Q: What is the starting design, and how does it sit on its target?

A: It is a 77-residue minibinder against a Streptomyces cold-shock protein. Every structure and outcome here is computed, and none rests on binding measurements.

Target: MATGTVKWFDAEKGFGLISPDDGGPDVYAHRSAVNTGGLGVFGENVRVDYHLIVGVRGPTAANITVVV

Starting binder: SELSKAQVEKIKRDMDRDMRETIRELEEKIAASGSGSGSGSPNPSKPPKNDAEMLRMQRLMYEQARDAYEEKIREMD

This is the structural model for those sequences.
Amino acid sequence: MATGTVKWFDAEKGFGLISPDDGGPDVYAHRSAVNTGGLGVFGENVRVDYHLIVGVRGPTAANITVVV
Amino acid sequence: SELSKAQVEKIKRDMDRDMRETIRELEEKIAASGSGSGSGSPNPSKPPKNDAEMLRMQRLMYEQARDAYEEKIREMD
Repeated sequence: MATGTVKWFDAEKGFGLISPDDGGPDVYAHRSAVNTGGLGVFGENVRVDYHLIVGVRGPTAANITVVV
Repeated sequence: SELSKAQVEKIKRDMDRDMRETIRELEEKIAASGSGSGSGSPNPSKPPKNDAEMLRMQRLMYEQARDAYEEKIREMD
């Protein structure tokens, strides 16, 4: 479980980046990984909780939840 | 909440379908305009500004996400 802030999000194409609170590299976020209800407020400067998963090409986020 | 294998598989499946469709649509749009690819290297820390940059970024991020999800599922097997 990790926390961060949405750096940018393209709502039309459904993807963007999360800036991790711990200062790690930006984490890719896709709309399919955003939990129900979060997409309505998902965008720049929104705070989120997420599960970090890492592959050979870098990190991505799963199970993204907006924190209010 | 806890991350389950079924949840990871569902997210991967939905993401695969969505991103493949988006990439396909962008490829067709760019081919129709007569432009083959964008100039310069995309900067993933900024949002893409045109269709060619969008396509390059979508391909890179799709490959990154696919690898991450496949590895996670493999770990959970």

The binder's first helix lies against target Lys13 and His30 to Ala33, and its long loop passes target Trp8. Its second helix crosses target Phe15 and Tyr28 to reach Ile53 and Arg57. Each design mutates the incumbent, the best binder so far.

Q: Binder Leu3 touches target His51 and Ala62, and loop Pro47 rests on target Trp8. Are Leu3Ile and Pro47Lys predicted to help or harm binding?

A: Neither, really, so the incumbent stays. Ile3 keeps only His51, while Lys47 keeps Trp8 and adds a salt bridge to target Asp10. Gains and losses may cancel.

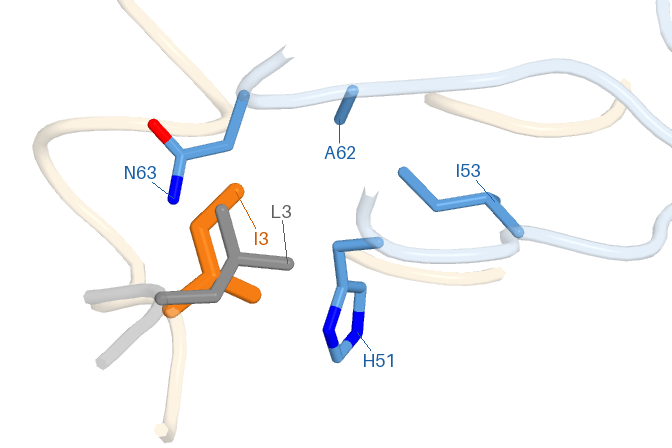
Leu3Ile beside target His51 and Ala62, with the old side chain gray, the new one orange and target residues blue. Only one of the repeated predictions is pictured each time, with dashes for its possible hydrogen bonds; a bond that most other predictions lack is treated as absent in the text.

Q: In the second helix, Met54 contacts target Lys13 and Phe15, and Gln58 also meets Phe15. Is the Met54Ile, Gln58Arg design predicted to bind worse?

A: Yes, far worse, and it cannot be placed reliably on the target. Branched isoleucine may fit poorly, or arginine may repel Lys13, but no contacts are available to settle it.

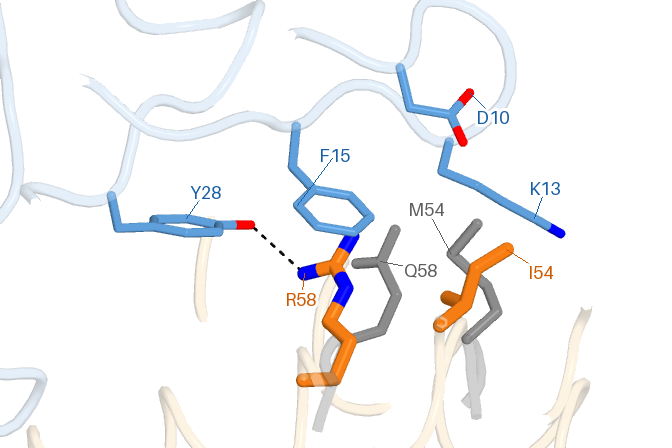
Met54Ile and Gln58Arg with target Lys13 and Phe15.

Q: Say we make Gln58Ala, at that Phe15 contact, with Tyr69Phe. Tyr69 touches target Ile53, Thr60 and Ala62 and hydrogen-bonds to the Ala61 backbone. Predicted gain, loss or no real change?

A: Gain, making this the incumbent. Ala58 still meets Phe15, and Phe69 keeps Ile53 and Ala62 without the hydrogen bond. Both sites may prefer less polar side chains, though neither mutation is isolated.

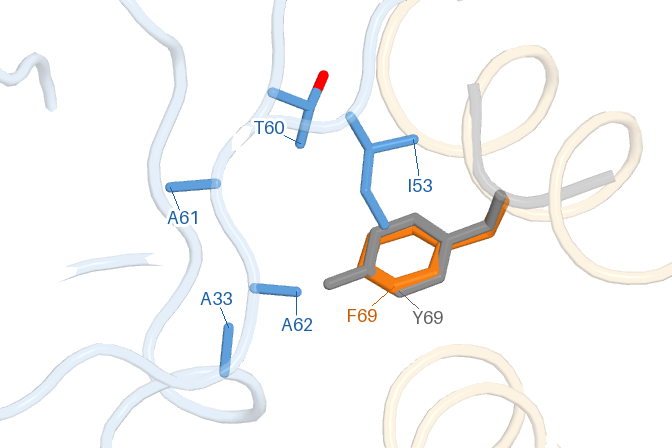
Tyr69Phe among target Ile53, Thr60, Ala61 and Ala62.

Q: First-helix Ile11 nestles against target Ser32 and Ala33, and loop Lys46 grazes target Trp8. Do Ile11His and Lys46Phe enhance predicted binding?

A: No, they reduce it. His11 hydrogen-bonds to the Ser32 backbone but packs only against Ala33, and Phe46 stays peripheral. A polar ring may fit less snugly than isoleucine.

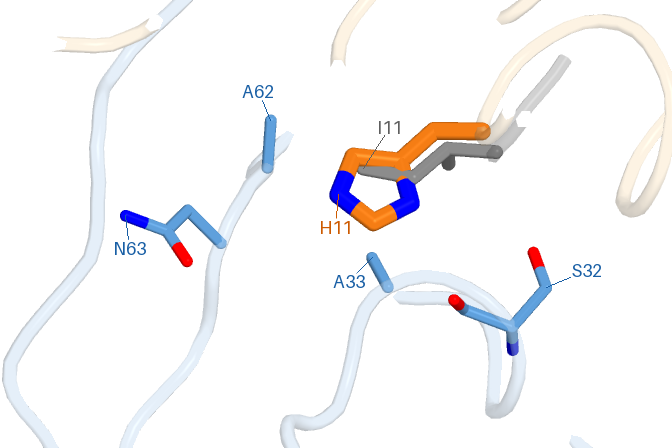
Ile11His near target Ser32 and Ala33.

Q: Met57 lies on target Trp8 and Phe15, and Ala58 on Phe15. What is the predicted effect of Met57Leu with Ala58Ile?

A: Neutral, so neither is kept. Leu57 holds both rings and Ile58 adds target Lys13, while some packing elsewhere disappears. Leucine seems a workable hydrophobic substitute.

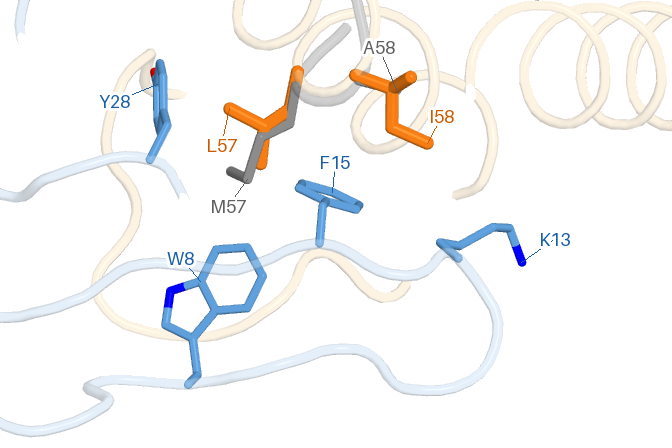
Met57Leu and Ala58Ile with target Trp8, Lys13 and Phe15.

Q: Pro47 sits on target Trp8, and second-helix Ala68 against target Ile53. Do Pro47Asn and Ala68Val help or harm?

A: They harm predicted binding greatly. Asn47 hardly reaches Trp8, and binder Pro44 loses its backbone hydrogen bond to it. Val68 adds target Thr60 but may crowd its neighbors. Lysine's earlier showing suggests position 47 needs Trp8 contact more than proline itself.

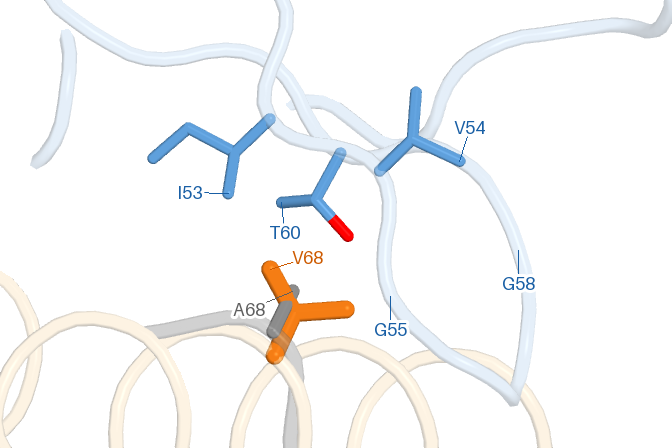
Ala68Val near target Ile53 and Thr60.

Q: Ser1 makes a backbone hydrogen bond with target His51, and Met57 spans target Trp8 and Phe15. Is Ser1Tyr with Met57Val expected to bind worse?

A: Yes. Tyr1 has no lasting contact, and Val57 retains only Phe15. Valine is probably too short to span both rings, though the lost His51 bond could also matter.

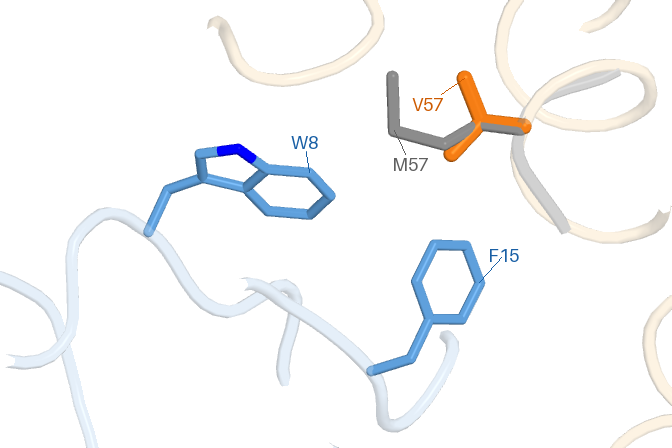
Met57Val with target Trp8 and Phe15.

Q: Ala58 meets target Phe15, and Phe69 meets target Ile53 and Ala62. With Ala58Phe and Phe69Tyr, is the prediction gain, loss or no change?

A: Loss. Phe58 also reaches target His30, which binder Met15 loses, and Tyr69 trades Ala62 for target Thr60. The large ring at 58 may displace the first helix, or the restored hydroxyl may be unfavorable.

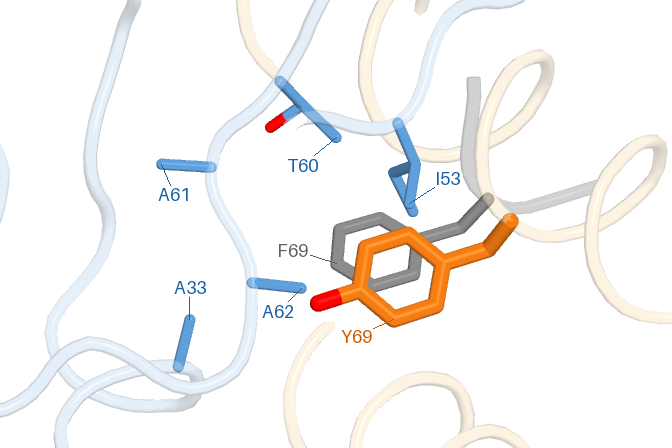
Phe69Tyr among target Ile53, Thr60 and Ala62.

Q: First-helix Thr22 touches target Lys13, and loop Pro44 bonds through its backbone to target Trp8. Do Thr22Val and Pro44Val enhance modelled binding?

A: Yes, and both are carried forward. Val22 stays on Lys13, and Val44 keeps the hydrogen bond while adding target Leu17. Extra hydrophobic burial is a plausible reason, although the credit cannot be divided.

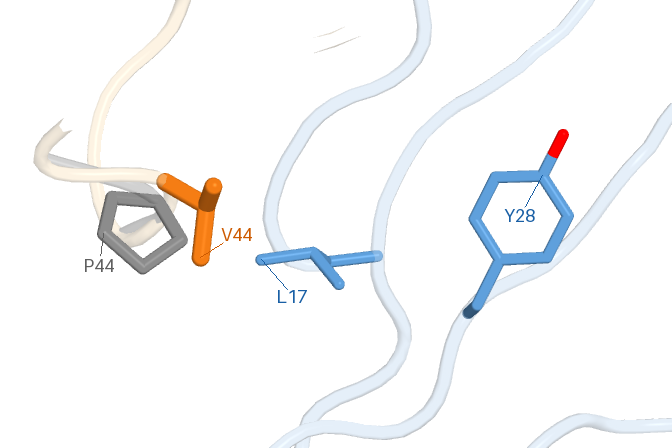
Pro44Val near target Leu17 and Tyr28.

Q: Loop Ser45 skims target Lys7, Trp8, Leu17 and Asp26, and second-helix Glu71 skims target Val54 to Val56. What is the predicted effect of Ser45Tyr with Glu71Tyr?

A: Negative. Neither tyrosine makes firm contact, so the added bulk seems to buy nothing. The contacts do not clearly explain the decline.

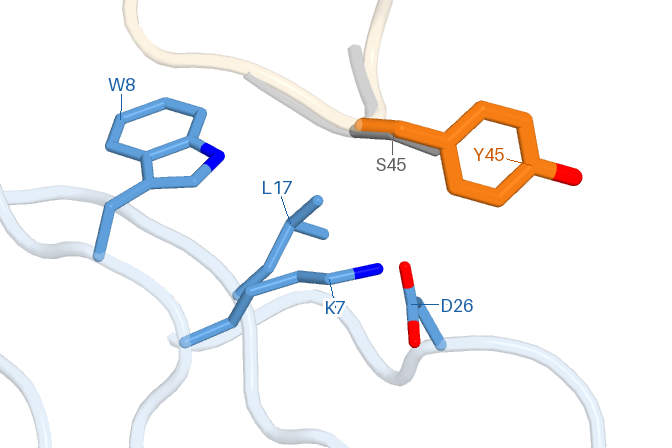
Ser45Tyr near target Lys7, Trp8, Leu17 and Asp26.

Q: First-helix Glu21 and loop Ser37 have no persistent target contacts. Are Glu21Arg and Ser37Ala expected to help or harm?

A: Neither, and the incumbent stands. Arg21 approaches the like-charged target Arg31, while Ala37 remains free. Both probably lie too far out to matter much.

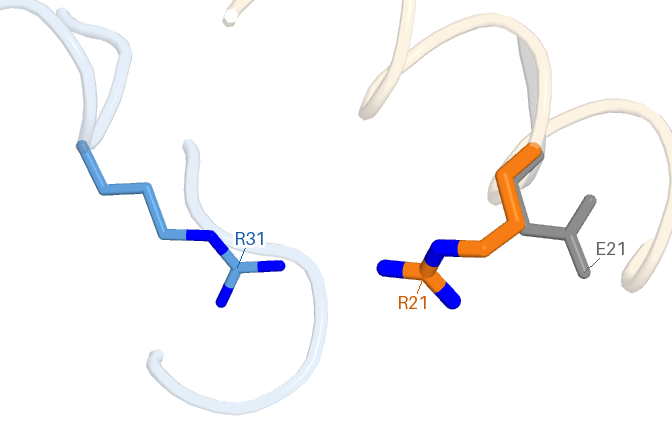
Glu21Arg near target Arg31.

Q: In the second helix, Glu63 forms a salt bridge with target Arg57. Gln64 touches target Arg57 and Gly58 and bonds to the Pro59 backbone. Ala65 meets target Tyr28 and Thr60, and Glu71 brushes target Val54 to Val56. Is predicted binding worse with Glu63Arg, Gln64Asp, Ala65Met and Glu71Gln?

A: No, it is better, and this becomes the incumbent. Asp64 hydrogen-bonds to Tyr28 and lies against Arg57, Met65 adds target His30, and Gln71 bonds to the Val56 backbone. Arg63 packs against Arg57 despite their like charges. The new bonds and fuller packing may outweigh the lost salt bridge.

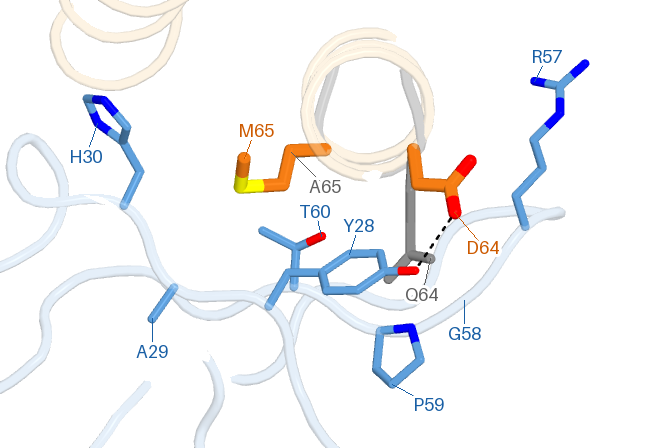
Gln64Asp and Ala65Met with target Tyr28, His30, Arg57 and Thr60.

Q: Met57 rests on target Trp8, and Asp67 forms a salt bridge with target Arg57. Say we make Met57Glu and Asp67Glu: predicted gain, loss or no change?

A: A large loss, with no dependable binding pose. Asp67Glu preserves the charge, so the likelier cause is a carboxylate at the hydrophobic position 57.

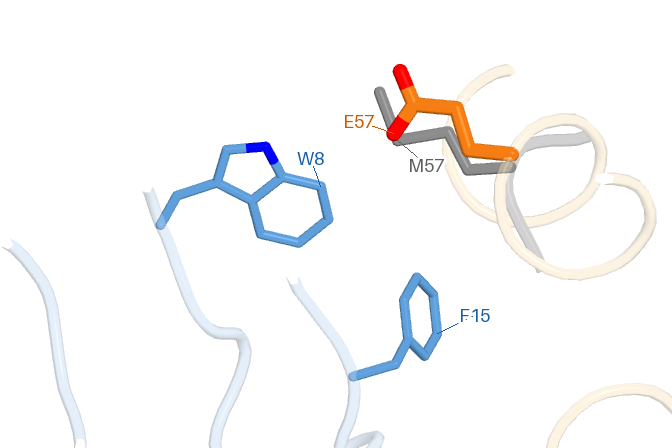
Met57Glu, laid onto the earlier design's pose, with target Trp8 and Phe15.

Q: Glu2 grazes target His51. Asp18 hydrogen-bonds to target His30 and pairs with Arg31. Met65 covers target Tyr28, His30 and Thr60, and Gln71 bonds to target Val56. Do Glu2Ser, Asp18Leu, Met65Thr and Gln71Ile enhance predicted binding?

A: No, they reduce it. Ser2 stays marginal, Leu18 keeps packing but loses both polar interactions, Thr65 misses His30, and Ile71 cannot make the side-chain hydrogen bond. Any of these losses could contribute.

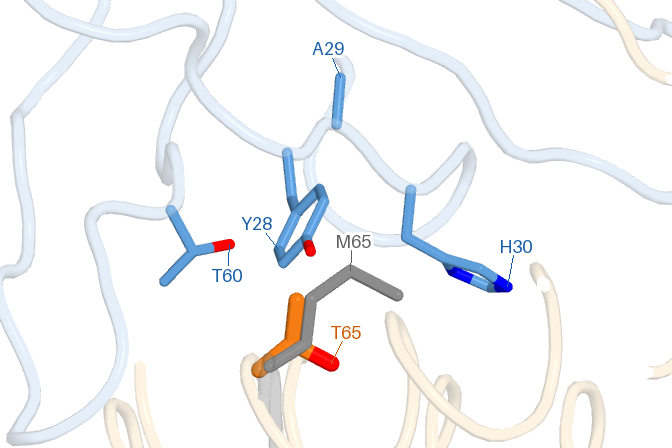
Met65Thr with target Tyr28, His30 and Thr60.

Q: Ser1 bonds to target His51, and Leu3 touches target His51, Ile53, Ala62 and Asn63. Asp14 skims target Ser32, and Lys72 lies on Ile53. What is the predicted effect of Ser1His, Leu3Ser, Asp14Ser and Lys72Phe?

A: Strongly negative. His1 and Ser3 lose steady contact, although Ser14 bonds to Ser32 and Phe72 adds His51. Releasing the binder's N-terminal anchor probably costs more than those additions return.

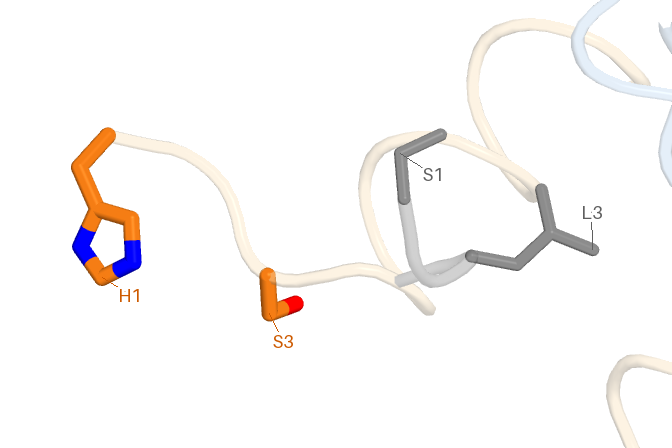
Leu3Ser and Ser1His, with the old binder laid onto the new pose and no target residue close enough to draw.

Q: Glu21 has no regular partner, and Lys72 lies on target Ile53. Are Glu21Arg and Lys72Gln predicted to help or harm?

A: Neither, so they are dropped. Arg21 again nears target Arg31, and Gln72 keeps Ile53. That contact apparently needs no positive charge.

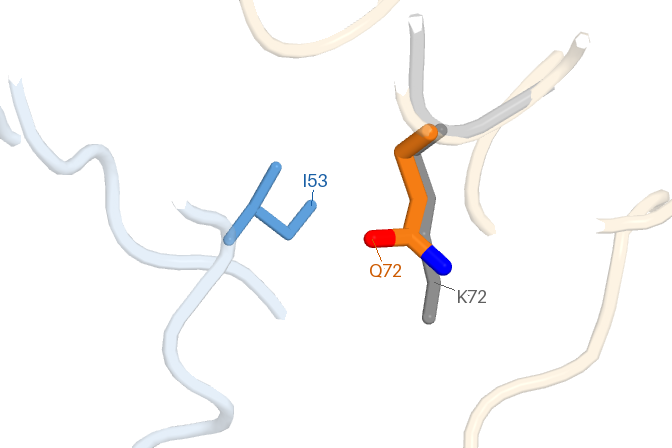
Lys72Gln beside target Ile53.

Q: Ile11 contacts target Ser32 and Ala33, Met19 target Phe15 and His30, and Ala58 target Phe15. Asp64 bonds to target Tyr28 and touches Arg57. Is predicted binding worse with Ile11Thr, Met19Arg, Ala58Leu and Asp64Ile?

A: Yes. Thr11 loses a backbone hydrogen bond to Ser32, Arg19 disengages, and Ile64 keeps packing without the Tyr28 bond. Leu58 adds target Lys13, evidently too little to compensate.

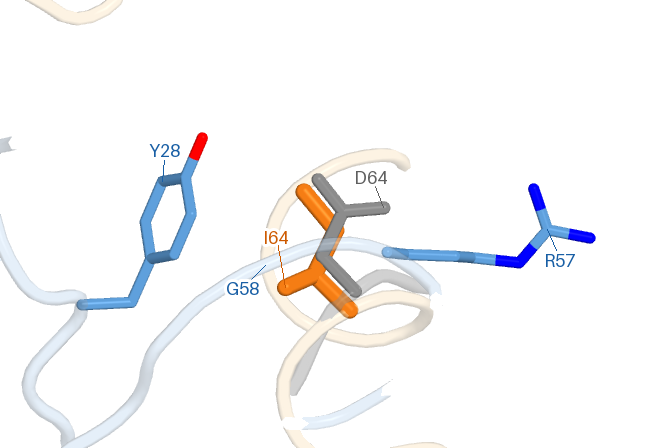
Asp64Ile with target Tyr28, Arg57 and Gly58.

Q: Which design is best overall?

A: The one carrying Thr22Val, Pro44Val, Gln58Ala, Glu63Arg, Gln64Asp, Ala65Met, Tyr69Phe and Glu71Gln. Its predicted binding is far better than the start's, and its interface is modelled with confidence.

Final binder: SELSKAQVEKIKRDMDRDMREVIRELEEKIAASGSGSGSGSPNVSKPPKNDAEMLRMARLMYRDMRDAFEQKIREMD

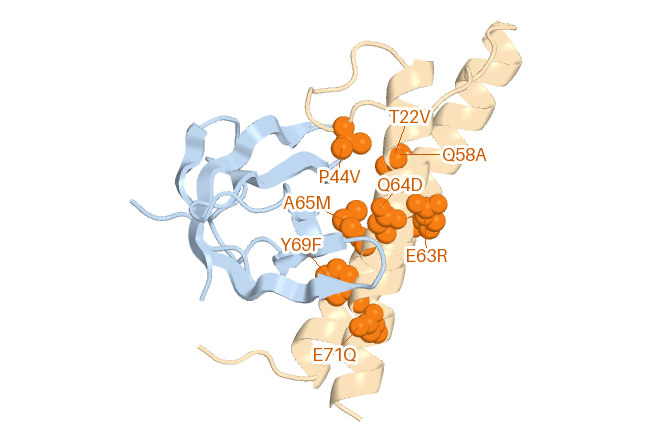
The final complex, with the target pale blue, the binder pale orange and side chains that differ from the start as orange spheres.

Q: What does this target want from a binder?

A: Mutations came in groups, so single-position preferences are inferences. The predictions favor hydrophobic cover for target Trp8, Phe15, Leu17, Tyr28 and His30, supplied by methionines at binder positions 19, 54, 57, 61 and 65, with Val44 and Pro47 in the loop. Binder Ala58 suffices against target Phe15, and Leu3, Ile11 and Phe69 secure the region around target Ala33, Ile53 and Ala62.

They also favor specific polar pairs: binder Asp18 with target His30 and Arg31, Asp64 with target Tyr28, Asp67 with target Arg57, and Gln71 with the target Val56 backbone. Binder positions 21, 37 and 72 look tolerant. The predictions argue against charge at 19 or 57, shortening 3, 57 or 65, and adding aromatic bulk at the fringe where it finds no partner.